# An antibody Fv against the hydrogenase maturation factor HypA

The starting design was an antibody Fv whose VH and VL loops lay across helices and loops of HypA from an unclassified Spirochaetota bacterium. All structures and binding effects described here were computed, and none was measured.

Target: MMRVFQPDRQFTEFTMHELSLAMSVREIVEDAAKQNGAKKVNEVNIIVGEFSSVSSDALEFAMDVAKKGSVFEEAKINIKTTKTILLCSQCNQETAMKDYIFKCGACESASVKIVSGDRMYVDSIDIEN

Starting design: VH: EVQLVESGGGLVQPGGSLRLSCVASGFTFSKNEMNWVRQAPGKGLEWLSYINRPGNRIYYADSVKGRFTISRDNAKNSMYLQMNSLRAEDTAVYYCVRGLNGYPSSSSKEKQNSWGQGTLVTVSS VL: DIVMTQSPLSLPVTPGEPASISCRSSQSLQIEEFNFLDWYLQKPGQSPQLLIYLASDRASGVPDRFSGSGSGTDFTLKISRVEAEDVGVYYCMQSLDPPTFGQGTRLEIK

Backbone model:
């Protein structure tokens, strides 16, 4: 399954994809910090599924750009990659996808679908009041 | 040692189709984004297409969008370019390329760029 | 598309002398301190090879006589002392948007 956020802009958003995501993360972090009365954010924890369309290397760069001038400018940005879990329709086992190969880890059937590990989100922030 | 080997080029009539293959060795193919670049005889380089590591984010140059389809098979360390509705201006050497773009990051300080030897596609009546 | 313009297109050089190649982009390639501009060399009969990335960082194995500079829309590749093995076509490429290459600069020994 392919995820396309802005199909009309595929060529013009080559580098900007992760920058746009990073600016959305900035909004989320700033809103969460404001709602909790935070003076400073020490850590921002981001989860990136292996099968998301997000490059974690590019997101790391984009977050370094996005944090400048924010409440989390000096924060440690932690990006954790999670495994994509496949459900096999032949043997009904859930197995982790390996090396982006769409085959069941138990029976090697190609009749699999993704059940998790295809999203990117802000997991938590660590704040000071 | 790193190798990228293109195949599938040849002579084809206008309006025809070809499928190019690129087989990779000497590095972990599934951890690398890949590109196709072409060079018409005596001309400069033209980027054609990009595919990310899982194969779920893909870009095309306007000159080939709708006619060419990039894909990858990580189990076979291979990337493909399906070329349909070929035109005379598609005549070129086609290169399989690793590491065409690179972001500064703490985990990747060197850009690892590799090009295959290329495969010639000739579109002529 | 971001248009990349190189000059000169032909560059005959006496061995041991410096060479300079200019690249100009139709849009800024800069995000913060980083400039998304690469230089490639294609030697006769060979595939292109990376020389410089991010405007000024030398790729592994590239001699110190090659240096890149510039920012925004104006970039320069310099060779402090041209050697016989430097013959070929030099391309700049932007990597900010879908990649586009300059027309190439053919460096020849005269």
């Amino acid at each position: 399954m392919m995820r396309v956020f802005q199909p009309d802009r595929q060529f013009t958003e080559f580098t900007m994809h992760e920058l746009s995501l990073a600016m959305s993360v900035r909004e989320i972090v700033e809103d969460a910090a404001k709602q909790n009365g935070a003076k400073k954010v020490n850590e921002v924890n981001i989860i990136v599924g292996e099968f998301s369309s997000v490059s974690s290397d590019a997101l790391e760069f984009a977050m370094d750009v996005a944090k400048k001038g924010s409440v989390f400018e000096e924060a440690k940005i932690n990006i954790k990659t999670t495994k994509t879990i496949l459900l096999c329709s032949q043997c009904n086992q859930e197995t982790a996808m390996k090396d982006y190969i769409f085959k069941c880890g138990a029976c090697e059937s190609a009749s699999v679908k993704i059940v998790s590990g295809d999203r990117m989100y802000v997991d938590s922030i660590d704040i000071e009041n | 040692e790193v190798q990228l080997v293109e195949s599938g080029g040849g002579l084809v009539q206008p309006g025809g189709s070809l499928r190019l293959s690129c087989v990779a060795s000497g590095f972990t193919f599934s951890k690398n984004e890949m590109n196709w670049v072409r060079q018409a005889p005596g001309k400069g380089l033209e980027w054609l297409s990009y595919i990310n590591r899982p194969g779920n984010r893909i870009y095309y140059a306007d000159s080939v969008k709708g006619r060419f389809t990039i894909s990858r098979d990580n189990a076979k360390n291979s990337m493909y370019l399906q070329m349909n509705s070929l035109r005379a201006e598609d005549t070129a050497v086609y290169y399989c390329v690793r590491g065409l773009n690179g972001y500064p990051s703490s985990s990747s300080k060197e850009k690892q760029n590799s090009w295959g030897q290329g495969t010639l596609v000739t579109v002529s009546s | 598309d971001i248009v990349m313009t190189q000059s000169p297109l032909s560059l005959p050089v006496t061995p041991g002398e410096p060479a300079s190649i200019s690249c100009r982009s139709s849009q800024s390639l800069q995000i913060e301190e980083f400039n998304f501009l690469d230089w490639y060399l294609q030697k006769p009969g060979q595939s292109p090879q990376l020389l410089i990335y991010l405007a000024s960082d030398r790729a592994s194995g590239v001699p110190d006589r090659f240096s890149g500079s510039g920012s925004g829309t104006d970039f320069t590749l310099k060779i402090s002392r041209v050697e016989a093995e430097d013959v070929g076509v030099y391309y700049c490429m932007q990597s900010l948007d879908p990649p586009t290459f300059g027309q190439g600069t053919r460096l020849e020994i005269k």

Numbering runs sequentially along each chain. Binder residues carry VH or VL, and unlabelled residues belong to the target.

CDR-H2 sat against F51, S53 and Y100 and formed salt bridges with E18 and D57. CDR-H3 and CDR-L1 met at the helical F61, while both chains surrounded F14. Each step mutated the best design so far, called the reference.

## The helical face and neighbouring loops

Step 1 made VH S105Y/S107K, replacing serines that had no steady target contact. Under these mutations, the interface was predicted to become stronger, and the variant became the reference. VH Y105 reached E60, while VH K107 made no lasting contact. The larger ring plausibly bridged a gap to the helix, although neither mutation was tested alone.

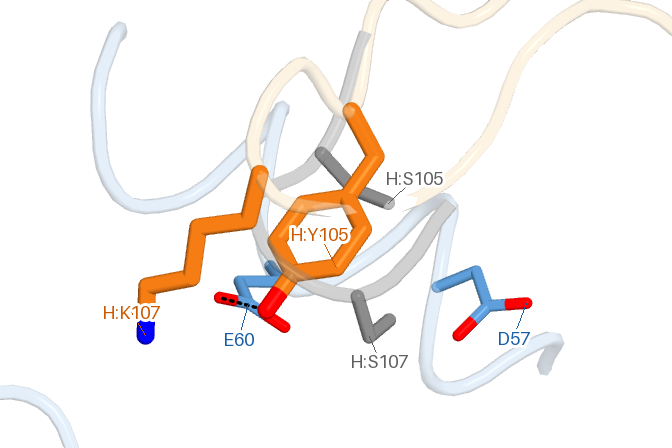
VH S105Y/S107K near D57 and E60, with old side chains gray, new ones orange and target residues blue. Each close-up shows one of several predicted models, with close polar atoms joined by dashes; the text goes by what most predictions agree on, which may be fewer bonds.

Step 2, VH P104I, replaced a proline resting on F61. Predicted binding deteriorated versus the reference. The isoleucine only grazed D57, and VH Y105 lost E60. Proline restricts the backbone, so it may have positioned this stretch of CDR-H3 as well as covering the aromatic ring.

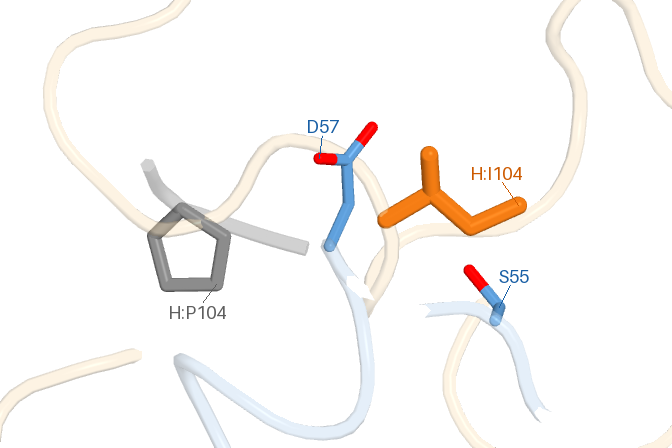
VH P104I near S55 and D57, with the old binder overlaid on the new pose.

In step 3, VH N56M replaced an asparagine that lay against F51 and S53 and hydrogen-bonded to the F51 backbone. The computation marked this as a large setback. Methionine touched F51, S52 and S53 but could not supply that bond. Extra packing apparently did not compensate for leaving a backbone polar group without its partner.

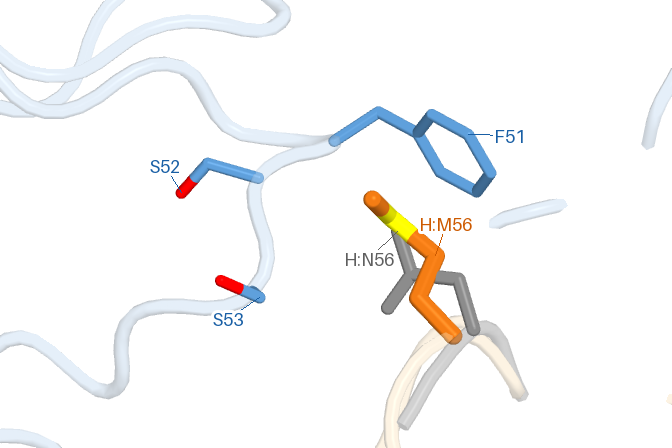
VH N56M beside F51, S52 and S53.

Step 4 combined VL F36Y/S95I. The phenylalanine had contacted F61, and the serine had made a backbone hydrogen bond with T15. In terms of predicted binding, this was a move backward. Both new residues engaged H17 instead, VH P104 left F61, and the salt bridge from VH R57 to E18 disappeared. Uncovering F61 may have contributed, but the mutations could not be judged separately.

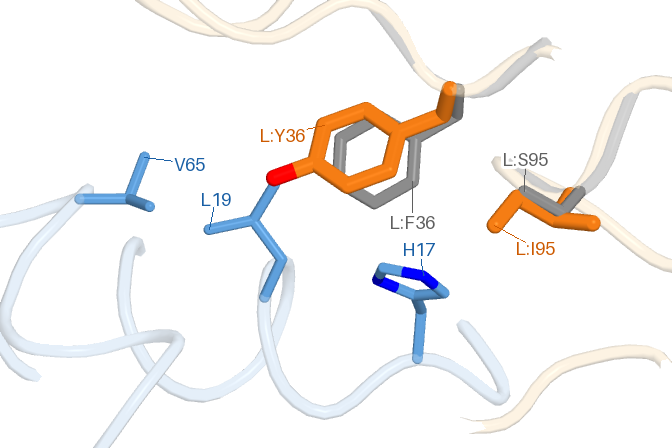
VL F36Y/S95I near H17, L19 and V65, with the old binder overlaid on the new pose.

Step 5 was VH Y103D, at a tyrosine that touched A58 and F61 and hydrogen-bonded to E18. Against the target, the modelled variant performed far worse than the reference. Aspartate scarcely reached A58, the pose shifted, and CDR-L1 lost contacts with F61 and V65. A short, charged side chain probably suited neither this nonpolar surface nor the acidic E18.

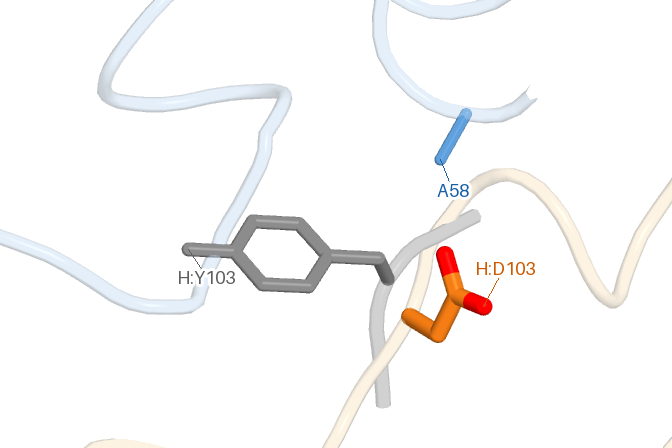
VH Y103D near A58, with the old binder overlaid on the new pose.

## The Y100 loop and the central patch

Step 6, VH S30F, enlarged a CDR-H1 residue that touched D99. Its predicted effect was to improve binding, and it was carried forward. Phenylalanine kept D99 and added Y100, while the framework residue VH N74 gained a hydrogen bond to the Y100 backbone. The ring likely provided a surface on which this target loop could settle.

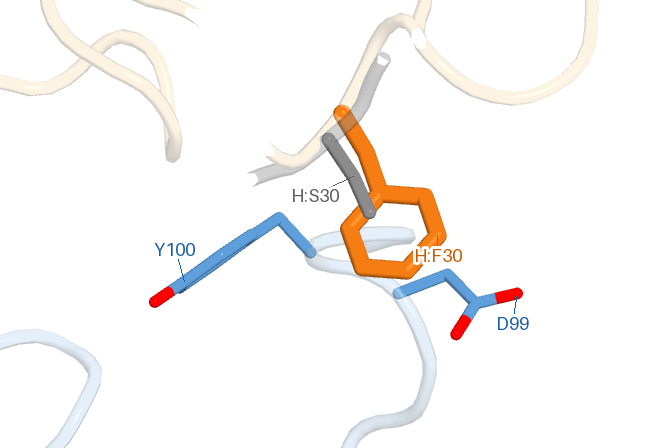
VH S30F beside D99 and Y100.

Step 7 made VH Y50H/Y105L. VH Y50 had touched F14, while VH Y105 in this reference lay against E60 and F61 and hydrogen-bonded to D64. The interface was predicted to be neither stronger nor weaker, so the reference stayed. Histidine kept F14, but leucine had no steady contact. New contacts from VH Y103 to D57 and VL L96 to F11 may have compensated, or VH Y105 mattered less than its contacts suggested.

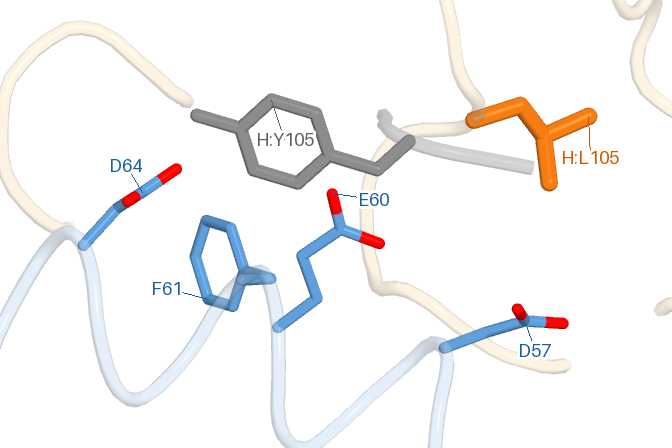
VH Y105L near D57, E60, F61 and D64.

Step 8 paired VH Y105P with VL F36I, removing the tyrosine on E60, F61 and D64 and another ring on F61. Computed binding fell below the reference. Neither replacement held a target contact, and the salt bridge from VH R57 to E18 was lost. Since leucine at VH 105 had been tolerated in step 7, the likelier causes were proline's backbone constraint, the loss of VL F36, or both.

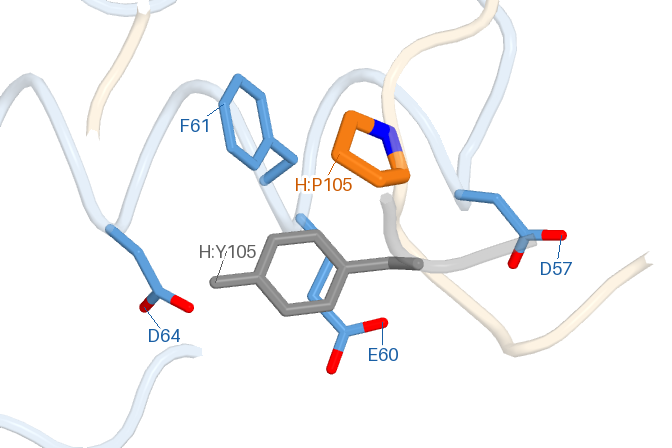
VH Y105P near D57, E60, F61 and D64.

## CDR-H2 and its surroundings

Step 9, VH P54D/N56Y, changed the proline against F51 and Y100 and the asparagine bonded to the F51 backbone. This was predicted to be a severe setback. No reliable pose emerged, so new contacts could not be read. Placing a charge against aromatic rings and replacing the small amide, as in step 3, were both plausible causes.

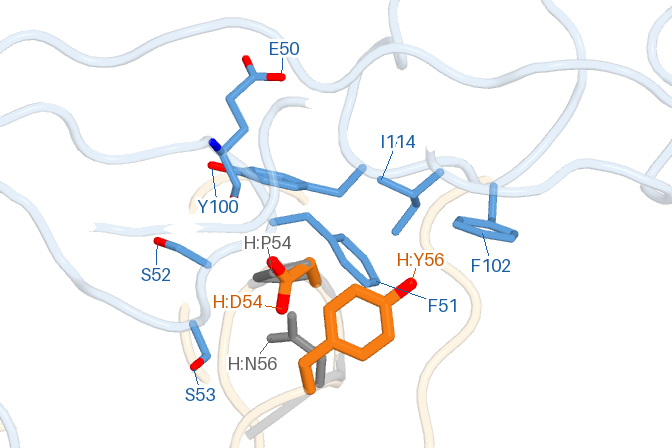
VH P54D/N56Y overlaid on the earlier design's pose, near F51, S52, S53 and Y100.

Step 10 made VH N35D/Y59F. The asparagine had no steady target contact, and the tyrosine touched E13 and F14. For predicted binding, this was a loss relative to the reference. VH D35 remained out of contact, VH F59 kept only F14, and VH R57 lost its bonds to E18 and the S53 backbone. Either the added charge or the missing hydroxyl could have unsettled that arginine.

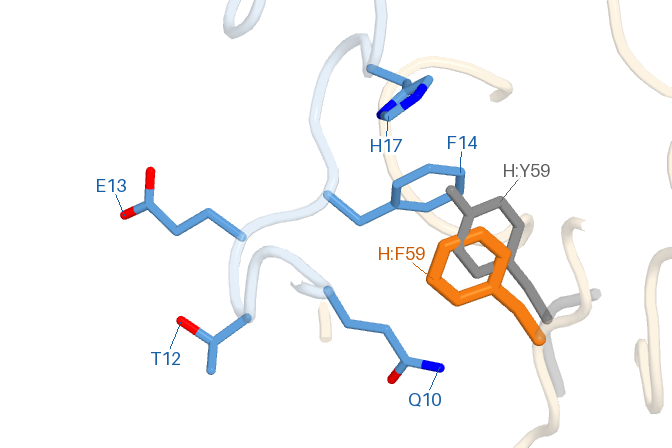
VH Y59F near T12, E13, F14 and H17.

Step 11, VH R53K, exchanged an arginine that in this reference lay against Y100. The variant was computed to perform on par with the reference and was not kept. Lysine also rested on Y100, suggesting that either long, basic side chain could serve. VH Y105 lost its bond to D64 without an evident net cost.

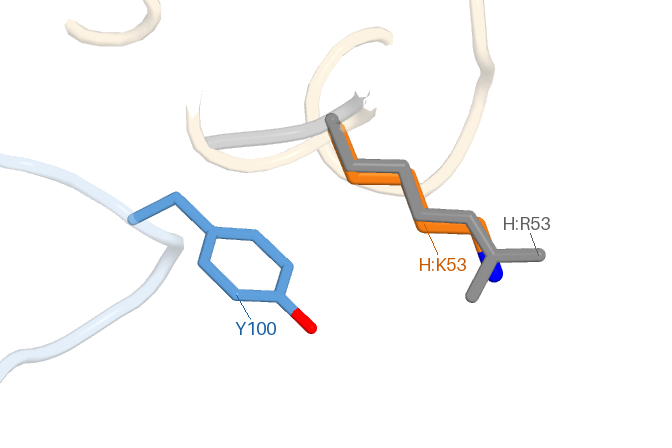
VH R53K beside Y100.

## The VL loops and the VH contact loops

Step 12 introduced VL E32M/L96F. The glutamate had formed a salt bridge with K68, and the leucine had touched M16. What this pair did to modelled binding was improve it, making it the new reference. VL M32 lay along V65 and K68, while VL F96 kept M16 and made a backbone hydrogen bond with T15. Nonpolar packing may have outweighed the lost salt bridge, though the credit could not be divided.

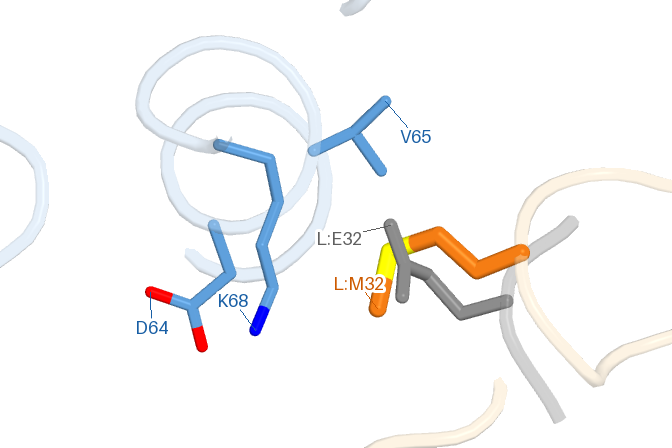
VL E32M near D64, V65 and K68.

Step 13, VH N52I, altered an asparagine that only brushed S53. Under this mutation, the interface was expected to become much weaker. Isoleucine made no steady contact, the pose moved, VH N74 lost its bond to Y100, and VH Y105 left F61 and D64. The original slight contact did not explain so large an effect; the asparagine may have supported the shape of CDR-H2.

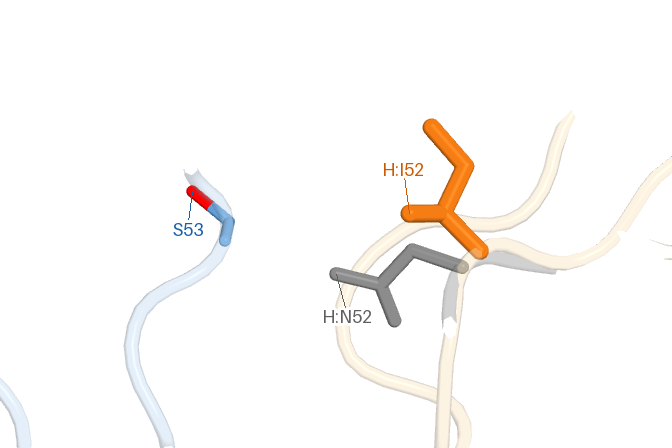
VH N52I near S53.

Step 14 made VL D97E/P98W. The aspartate had lightly touched F14, T15 and M16, and the proline had rested on F14. Predicted binding deteriorated sharply. Glutamate just reached H17, and tryptophan found no steady partner. In the shifted pose, CDR-L1 met L19 and M23, but VH R57 lost H17 and E18. The bulkier pair probably disrupted the fit of CDR-L3 around F14.

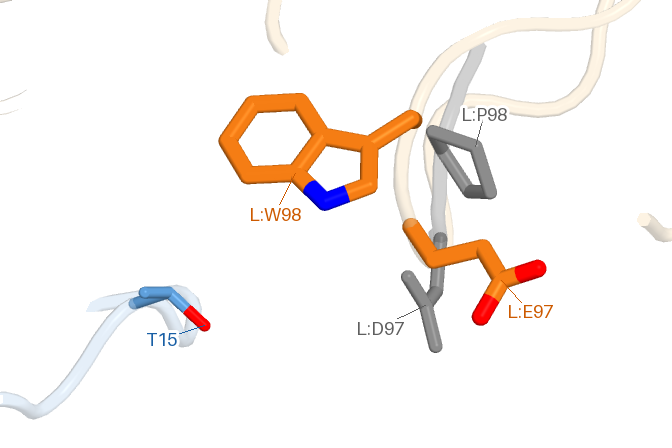
VL D97E/P98W near T15, with the old binder overlaid on the new pose.

Step 15, VH F30S/Q112E, removed the ring on D99 and Y100 and changed a glutamine with no steady target contact. The computation indicated a setback. Serine touched only D99, VH N74 lost its bond to Y100, and VH N56 lost its packing against F51. VH E112 stayed out of contact. Its charge may have contributed, but the result mirrored step 6 and supported the value of the ring.

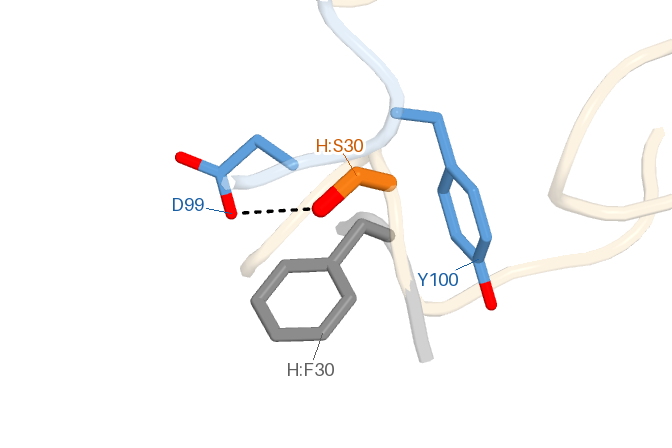
VH F30S beside D99 and Y100.

## What the target favored

The best design came from step 12 and carried VH S30F/S105Y/S107K and VL E32M/L96F. It was predicted to bind far better than the start, with a confidently modelled interface.

Final design: VH: EVQLVESGGGLVQPGGSLRLSCVASGFTFFKNEMNWVRQAPGKGLEWLSYINRPGNRIYYADSVKGRFTISRDNAKNSMYLQMNSLRAEDTAVYYCVRGLNGYPYSKSKEKQNSWGQGTLVTVSS VL: DIVMTQSPLSLPVTPGEPASISCRSSQSLQIMEFNFLDWYLQKPGQSPQLLIYLASDRASGVPDRFSGSGSGTDFTLKISRVEAEDVGVYYCMQSFDPPTFGQGTRLEIK

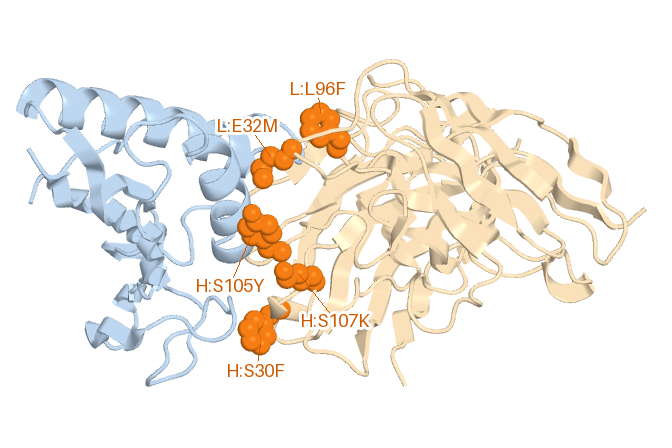
The final complex, with the target pale blue, the binder pale orange and side chains that differ from the start as orange spheres.

The predictions favored ring-shaped side chains against the target's aromatic residues: VH F30 and VH P54 on Y100, VH P104 and VL F36 on F61, and VL P98 on F14. They also favored tyrosine at VH 103 beside A58 and, as a pair, nonpolar VL M32 and VL F96 against V65 and M16.

The favored polar contacts were VH N56 with the F51 backbone and VH R57 with E18 and the S53 backbone. VH N52 was worth preserving despite its slight contact. VH 53 accepted lysine, and VH 50 and VH 105 tolerated a joint change to histidine and leucine.

The predictions argued against hydrophobic replacements for the CDR-H2 asparagines, aspartate at VH 103, and variants that replaced the interface prolines or stripped rings from F61.